# Fitting a nanobody to a helical face of CutC

A surface that mixes aromatic rings with positive charges asks a binder to cover the rings while leaving the charged groups water or a polar partner. The target here, the copper homeostasis protein CutC from an unclassified Mesoplasma, posed that problem on a helical face where tryptophans and a tyrosine lay among arginine and lysines. Every structure and binding outcome below was predicted from models of the complex, and none was measured.

Target sequence: MKLEVIATSIVDVKAISQSQADRIEYCHTMVDGGLTPKIKEVKQALLLPDHQPINVMIRPNAKSFAYSWLAYQRMKWSVYQFAKTDVNGFVLGILKKGSNEVDEKRLKKLVKIAQKQSKELVFHRAIDQVPSYSQALDTLKSLGFKTILTTGGHQAITKNFTTLDQLQKMHKVIVMAGGGVNQDNAKEVSLHVDELHVGSSVRVNGWDSSIDIEKINQIKKLIEKG

Starting nanobody: QVQLQESGGGVVGPGGSLRLACAFSGRTSSIKLMAWFRQTPGEERDFVAAIFSEGGITSYGDFVEGRFTITRDNAKNTVNLQMNFLKPEDTADYYCAAVVDLDRPDKVDYWGQGTQVTVSS

A model of the two together, with the target as the first chain:
């Protein structure tokens, strides 16, 4: 099973490259829940030897997934600029104001830019705000999204296993579990999803601390069980 | 500083065409995004079209429905809006806008003075 780890710096990418993690999600900072990183930093990280595939967060602000006109233009610019680099793909999500349905029209424009350069697409945890997972996954599959990042609902992840099982059984997209995944629950969560995504739980002591390679490897060992 | 001046507004019948131009001057090499907005009395400014400084990337408001085309001529420091198949609903003041810093996506840095478009029978 694949394990994705959040990086917020070049130092993090270097540490993760020495671990058993399979993929990196690169964010600017987690103080605001993960924002678009600076392209210069990501380009430098891409030069590191033996780094895992890097997906870039495309999220201009933390206030809403129903973006203003300018925030949406910034997303388009970011996708365009990053698509010219060796990043593996993008992590993004746009919802319609009011209904919280997936904003297919706005997403279609971003998808076209990314697909021109064969970049993978992940719909992030905004998926947990949609009125219907089934309708959202239909839309995302038709747009060409590969993966969703989900907690399976509004509760702690270990209370959402029925929903996670239902999402996985739809076979429309890869279901990656994120939000509250740690050493204590990773094995159990892995039974209900396709991939795992971890953040602060694999750091020495919270988001302000460095990556702990052994914590990454411990989780990977738990989920690779034969 | 950046200065924006719109031109090309006027009166036209339904189904007609107009070409708006926005001349920009000053420190123009810093401009990342140029846009057109429109405003009817008593309403907020509506997004019409935008074009980035590179990549040929454009964006249009839903009401445009393929009728308008935005182009940018960096040699002449102009952004143009070709408006075809005009409807009475397109009657508005049209404003040119410039964004210098895309890292602050909630702020238009410069506005033009506006040019009036009237579509009347």
């Amino acid at each position: 099973m694949k394990l994705e780890v959040i990086a917020t710096s070049i130092v993090d990418v270097k540490a993760i490259s020495q671990s058993q993690a399979d993929r990196i999600e690169y964010c600017h900072t987690m103080v605001d829940g993960g924002l678009t990183p600076k392209i210069k930093e990501v380009k430098q990280a891409l030069l590191l030897p033996d780094h895992q595939p890097i997906n870039v967060m495309i999220r201009p602000n933390a206030k809403s997934f129903a973006y203003s006109w300018l925030a949406y233009q910034r997303m388009k610019w970011s996708v365009y600029q990053f698509a010219k680099t060796d990043v593996n793909g993008f992590v993004l999500g746009i919802l319609k104001k009011g209904s919280n349905e997936v904003d297919e029209k706005r997403l279609k424009k971003l998808v076209k830019i990314a697909q021109k350069q064969s970049k993978e697409l992940v719909f992030h945890r905004a998926i947990d705000q949609v009125p219907s997972y089934s309708q959202a996954l239909d839309t995302l599959k038709s747009l060409g999204f590969k993966t969703i990042l989900t907690t399976g609902g509004h509760q702690a992840i270990t209370k959402n296993f029925t929903t996670l099982d239902q999402l996985q059984k739809m076979h429309k997209v890869i279901v990656m579990a994120g939000g509250g995944v740690n050493q204590d629950n990773a094995k159990e969560v892995s039974l209900h999803v396709d991939e795992l995504h971890v953040g602060s739980s694999v750091r020495v002591n919270g988001w302000d601390s460095s990556i702990d390679i052994e914590k990454i490897n411990q989780i990977k060992k738990l989920i690779e069980k034969g | 500083q950046v200065q924006l001046q719109e031109s090309g507004g006027g009166v036209v019948g339904p189904g007609g065409s107009l070409r708006l131009a926005c001349a920009f001057s000053g420190r123009t090499s810093s401009i990342k995004l140029m846009a057109w907005f429109r405003q009817t009395p008593g309403e907020e400014r509506d997004f019409v079209a935008a074009i980035f400084s590179e990549g040929g990337i454009t964006s249009y408001g839903d009401f445009v429905e393929g009728r308008f085309t935005i182009t940018r001529d960096n040699a002449k420091n102009t952004v143009n809006l070709q408006m075809n198949f005009l409807k009475p609903e397109d009657t508005a003041d049209y404003y040119c806008a410039a964004v210098v810093d895309l890292d602050r996506p909630d702020k238009v840095d410069y506005w033009g003075q506006g040019t009036q478009v009237t579509v009347s029978s």

Numbering runs sequentially along each chain and follows no antibody scheme. Each round altered the reference, meaning the best design up to that point.

At the start, the binder's Leu33, Ala35, Phe37 and Phe47 surrounded the target's Trp69. CDR2 lay across the target's Lys76, Trp77 and Tyr80, while the CDR3 backbone hydrogen-bonded to its Arg74.

## The CDR2 edge and the CDR3 loop

Round 1 made T58Y in CDR2, where the threonine's backbone had hydrogen-bonded to the target's Lys76. Predicted affinity was essentially unchanged, and the reference stayed. The tyrosine lacked that bond and only grazed the target's Lys76 and Lys109, so its ring apparently found little to cover.

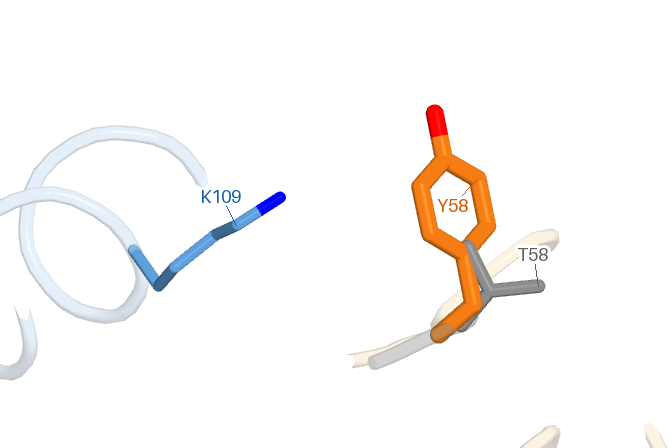
T58Y near the target's Lys109, with the old side chain in gray, the new one in orange and target residues in blue. In every panel, a dashed line is a polar contact in that particular model; the text follows the consensus of the predictions, so the two can differ.

Round 2 combined R104T and P105S in CDR3. Arg104 had made no consistent contact, and Pro105 had only brushed the target's Leu70 and Arg74. The result was a large predicted gain, and this design became the reference.

Both new residues touched the target lightly, but the binder's Asp106 gained a salt bridge to the target's Arg74, while its Thr58 lost the backbone bond. Removing a positive charge near Arg74 may have eased repulsion, and removing proline may have let the loop settle. Neither change was tested alone, so neither can take the credit.

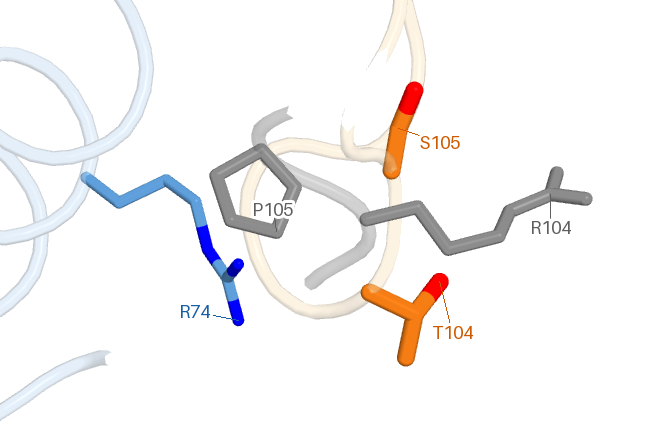
R104T and P105S near the target's Arg74, with the old binder laid onto the new pose.

## CDR2 against the target's Trp77

Round 3 introduced E54P. The glutamate had rested against the target's Trp77 and Tyr80, hydrogen-bonded to that tyrosine and formed a salt bridge with the target's Lys84. Predicted affinity decreased sharply, and the change was dropped. Proline kept only the Trp77 contact, and the binder's Lys32 and Phe52 also lost packing. Glutamate probably suited this spot because its carbon stem could lie against the rings while its charged tip reached the lysine.

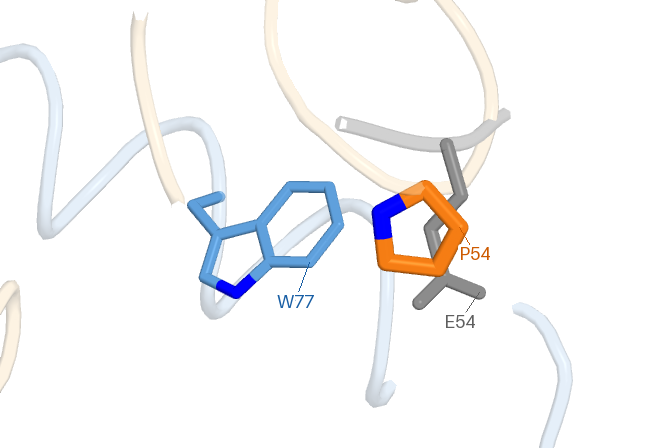
E54P beside the target's Trp77, with the old binder laid onto the new pose.

In round 4, F52I replaced a ring that had touched the target's Gln73, Lys76 and Trp77. The variant was expected to be a stronger binder and took over as the reference.

Isoleucine retained only Trp77. Elsewhere on the binder, Thr58 recovered its backbone bond to the target's Lys76, and Asp103 gained a hydrogen bond to the target's Trp77. The binder also gave up the Lys32 packing, the Glu54 hydrogen bond and the Asp106 salt bridge. A smaller hydrophobic group may have let the loops seat better, though such a mixed exchange does not settle the reason.

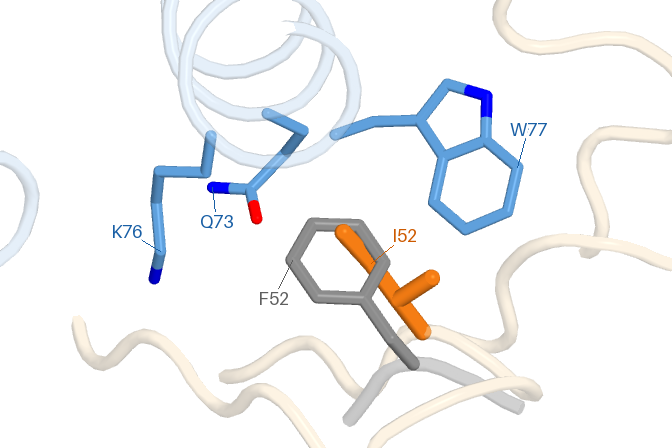
F52I with the target's Gln73, Lys76 and Trp77.

## CDR3 near the target's Trp69 and Leu70

Round 5 paired D106P with V108L. Asp106 now only skimmed the target's Leu70, whereas Val108 sat against its Trp69. The pair brought a large predicted loss and was discarded.

Leucine still met Trp69, and proline lightly touched the target's Leu70 and Arg74. The binder's Ser105 gained a backbone bond to Arg74, but its Thr58 and Ser59 lost hydrogen bonds, and its Val99 left Leu70. Effects reaching into CDR2 suggested a shifted fit, which either change could have caused.

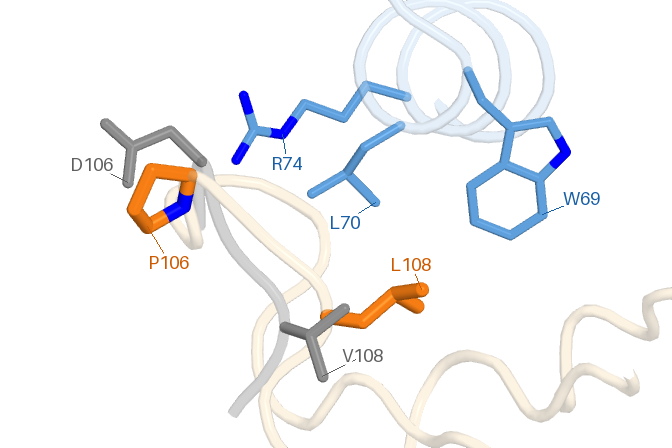
D106P and V108L with the target's Trp69, Leu70 and Arg74.

## The target's Tyr80 and Arg74 patches

Round 6 tested I57G, removing a CDR2 side chain that had leaned on the target's Lys76 and Tyr80. This design was expected to be a much weaker binder and was set aside. It could not be placed reliably on the target, so no new contacts could be read. Glycine presumably left the tyrosine uncovered and loosened the loop.

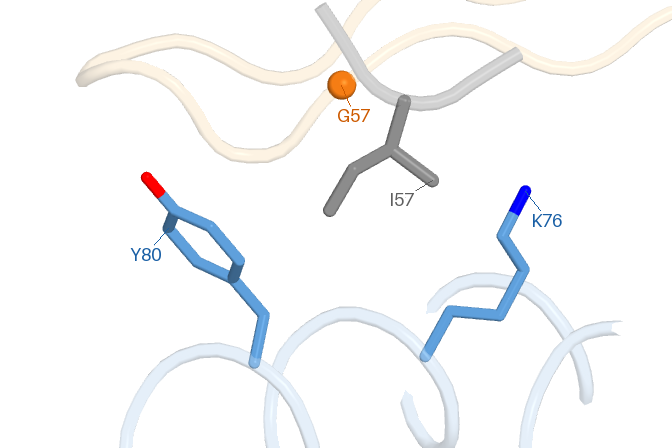
I57G with the target's Lys76 and Tyr80.

Round 7 turned to CDR3 with D103V. The aspartate had hydrogen-bonded to the target's Trp77 and, through its backbone, to the target's Arg74. Predicted affinity decreased steeply, leaving the reference in place. Valine kept the backbone bond but lost the one to Trp77, and a restored salt bridge from the binder's Asp106 to Arg74 did not compensate. Losing a negative charge beside the arginine was a plausible cause.

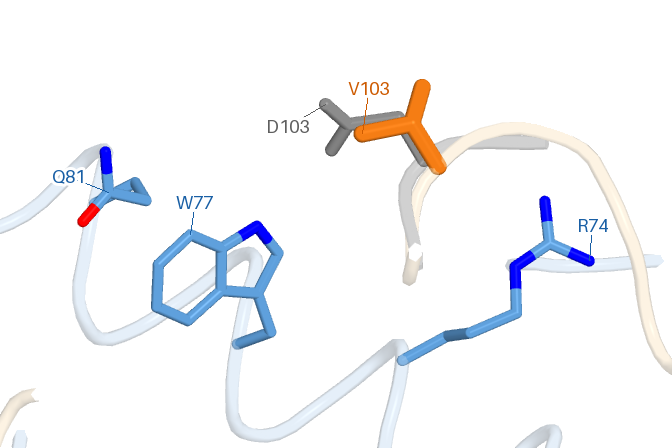
D103V with the target's Arg74, Trp77 and Gln81.

Round 8 combined L33I in CDR1 with I57G. Leu33 had contacted the target's Trp69 and Gln73, and Ile57 its Lys76 and Tyr80. A large predicted loss followed, and neither change was kept. The model again gave no trustworthy placement. Since I57G alone had done the same, the round said little about L33I.

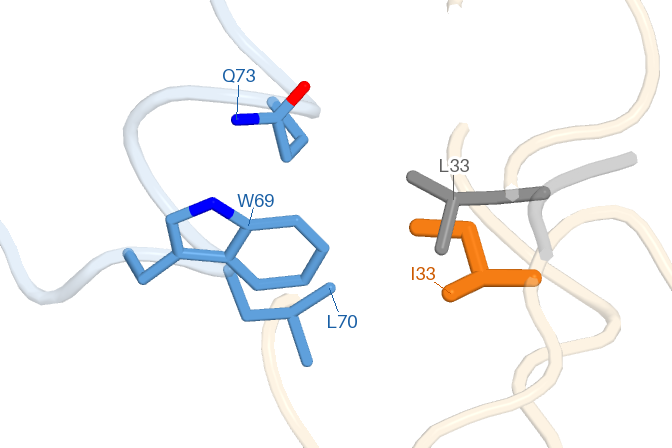
L33I with the target's Trp69, Leu70 and Gln73.

Round 9 tried I57L at the same isoleucine beside the target's Lys76 and Tyr80. Predicted affinity increased, making this the new reference. Leucine held on to Tyr80 and exchanged Lys76 for the target's Ile113, while the binder's Lys32 returned to the target's Trp77. Leucine branches farther from the backbone than isoleucine, which probably helped it reach a more fully hydrophobic partner.

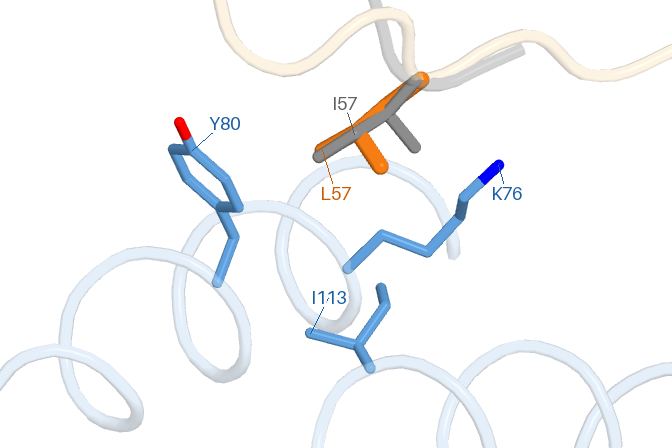
I57L with the target's Lys76, Tyr80 and Ile113.

Round 10 applied D103V to this reference, in which the aspartate's only clear contact was its backbone bond to the target's Arg74. The outcome was a predicted loss, and aspartate stayed. Valine preserved that bond, but the binder's Leu102 lost its own backbone bond to Arg74, and its Lys32 slipped off the target's Trp77. The aspartate thus seemed to matter even without a hydrogen bond to Trp77.

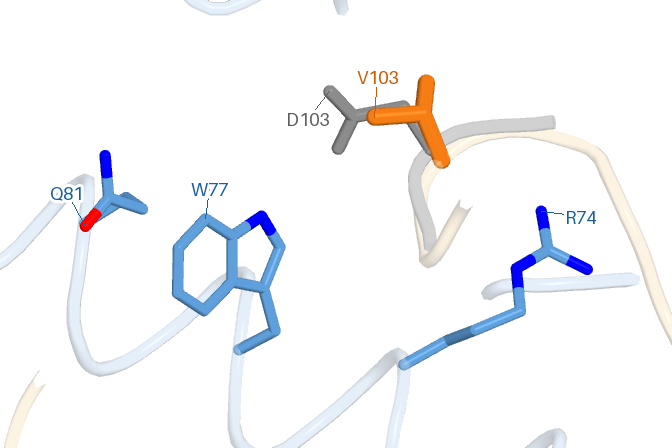
D103V beside the target's Arg74, Trp77 and Gln81.

In round 11, L57P replaced the leucine spanning the target's Tyr80 and Ile113. The variant was expected to be a far weaker binder and was not retained. Its position on the target was too uncertain to assign contacts. Proline likely lacked the reach to cover the patch, as glycine had, and may also have distorted CDR2.

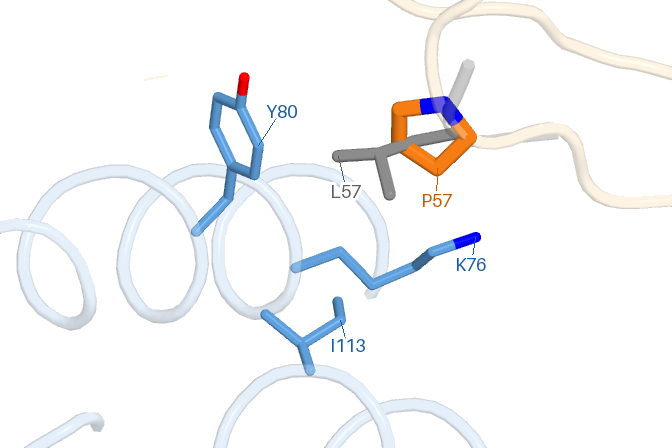
L57P with the target's Lys76, Tyr80 and Ile113, the variant laid onto the earlier design's pose.

Round 12 joined D103V to K107R. Asp103 had its backbone bond to the target's Arg74, and Lys107 had only grazed the target's Leu70. Predicted affinity decreased, so both changes were dropped. Valine and arginine repeated those contacts, but the binder's Leu102 again lost its bond to Arg74. This resembled D103V alone, with no sign that K107R offset it.

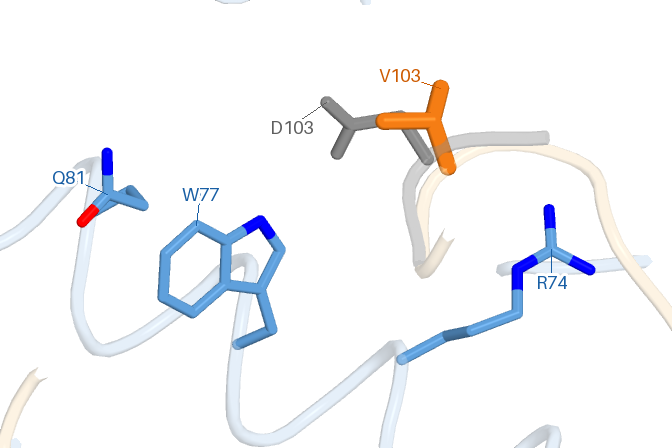
D103V among the target's Arg74, Trp77 and Gln81.

Round 13 made D103Y, placing a ring on the residue whose backbone bonded to the target's Arg74. The predicted loss was large, and the reference held. Tyrosine kept that bond, hydrogen-bonded to the backbone of the target's Pro37 and Lys38, and lay against Lys38, while the binder's Lys32 lost the target's Trp77. The added contacts did not explain the result, but the missing negative charge might.

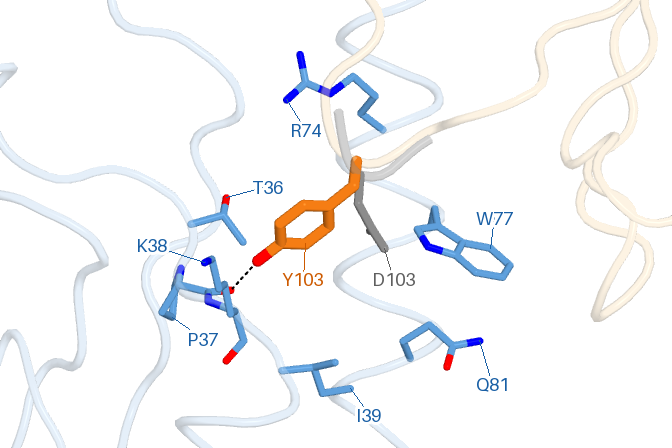
D103Y with the target's Thr36, Pro37, Lys38, Ile39, Arg74, Trp77 and Gln81.

Round 14 removed that side chain with D103G, again starting from the aspartate with its backbone bond to the target's Arg74. Predicted affinity decreased greatly, and the change was rejected. Glycine made only glancing contact with Arg74, and the binder's Lys32 and Leu57 parted from the target's Trp77 and Ile113, respectively. With branched, aromatic and minimal replacements all giving predicted losses, aspartate's charge and its influence on loop shape seemed likelier explanations than size alone.

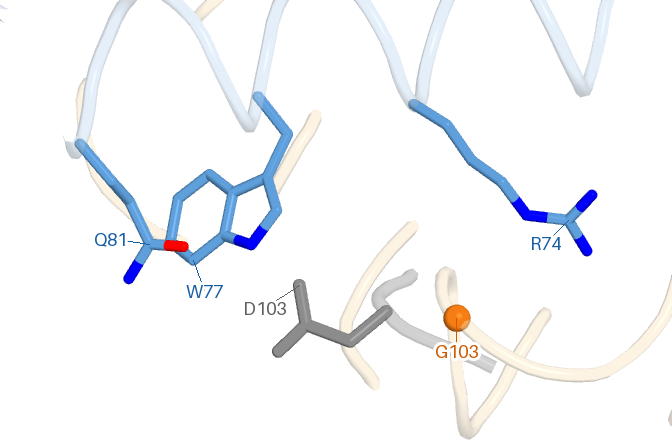
D103G with the target's Arg74, Trp77 and Gln81.

## What this face of CutC wants

The best design came from round 9 and carried F52I, I57L, R104T and P105S. It had a confidently modelled interface and was expected to be a much stronger binder than the starting nanobody.

Final nanobody: QVQLQESGGGVVGPGGSLRLACAFSGRTSSIKLMAWFRQTPGEERDFVAAIISEGGLTSYGDFVEGRFTITRDNAKNTVNLQMNFLKPEDTADYYCAAVVDLDTSDKVDYWGQGTQVTVSS

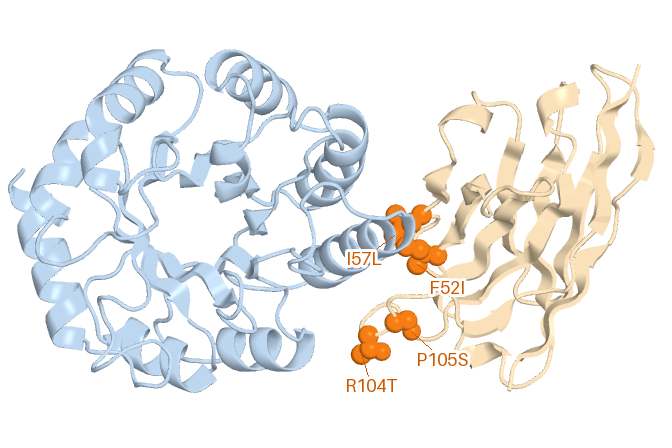
The whole final complex, with the target in pale blue, the binder in pale orange and side chains that differ from the start as orange spheres.

The modelled interface rested on hydrophobic cover for the target's Trp69, supplied by the binder's Leu33, Ala35, Phe37, Phe47 and Val108, although none was varied alone. In CDR2, the predictions favored isoleucine over phenylalanine at 52 against the target's Trp77, glutamate at 54 to reach its Lys84, and leucine at 57 to span its Tyr80 and Ile113.

Around the target's Arg74, they favored backbone hydrogen bonds from binder positions 102 and 103, aspartate at 103, and the small polar pair Thr104 and Ser105. They argued against proline at 54 or 57, glycine at 57, uncharged replacements at 103, and D106P together with V108L. Overall, the predictions favored well-fitted aliphatic side chains on the target's rings and acidic ones near its positive charges.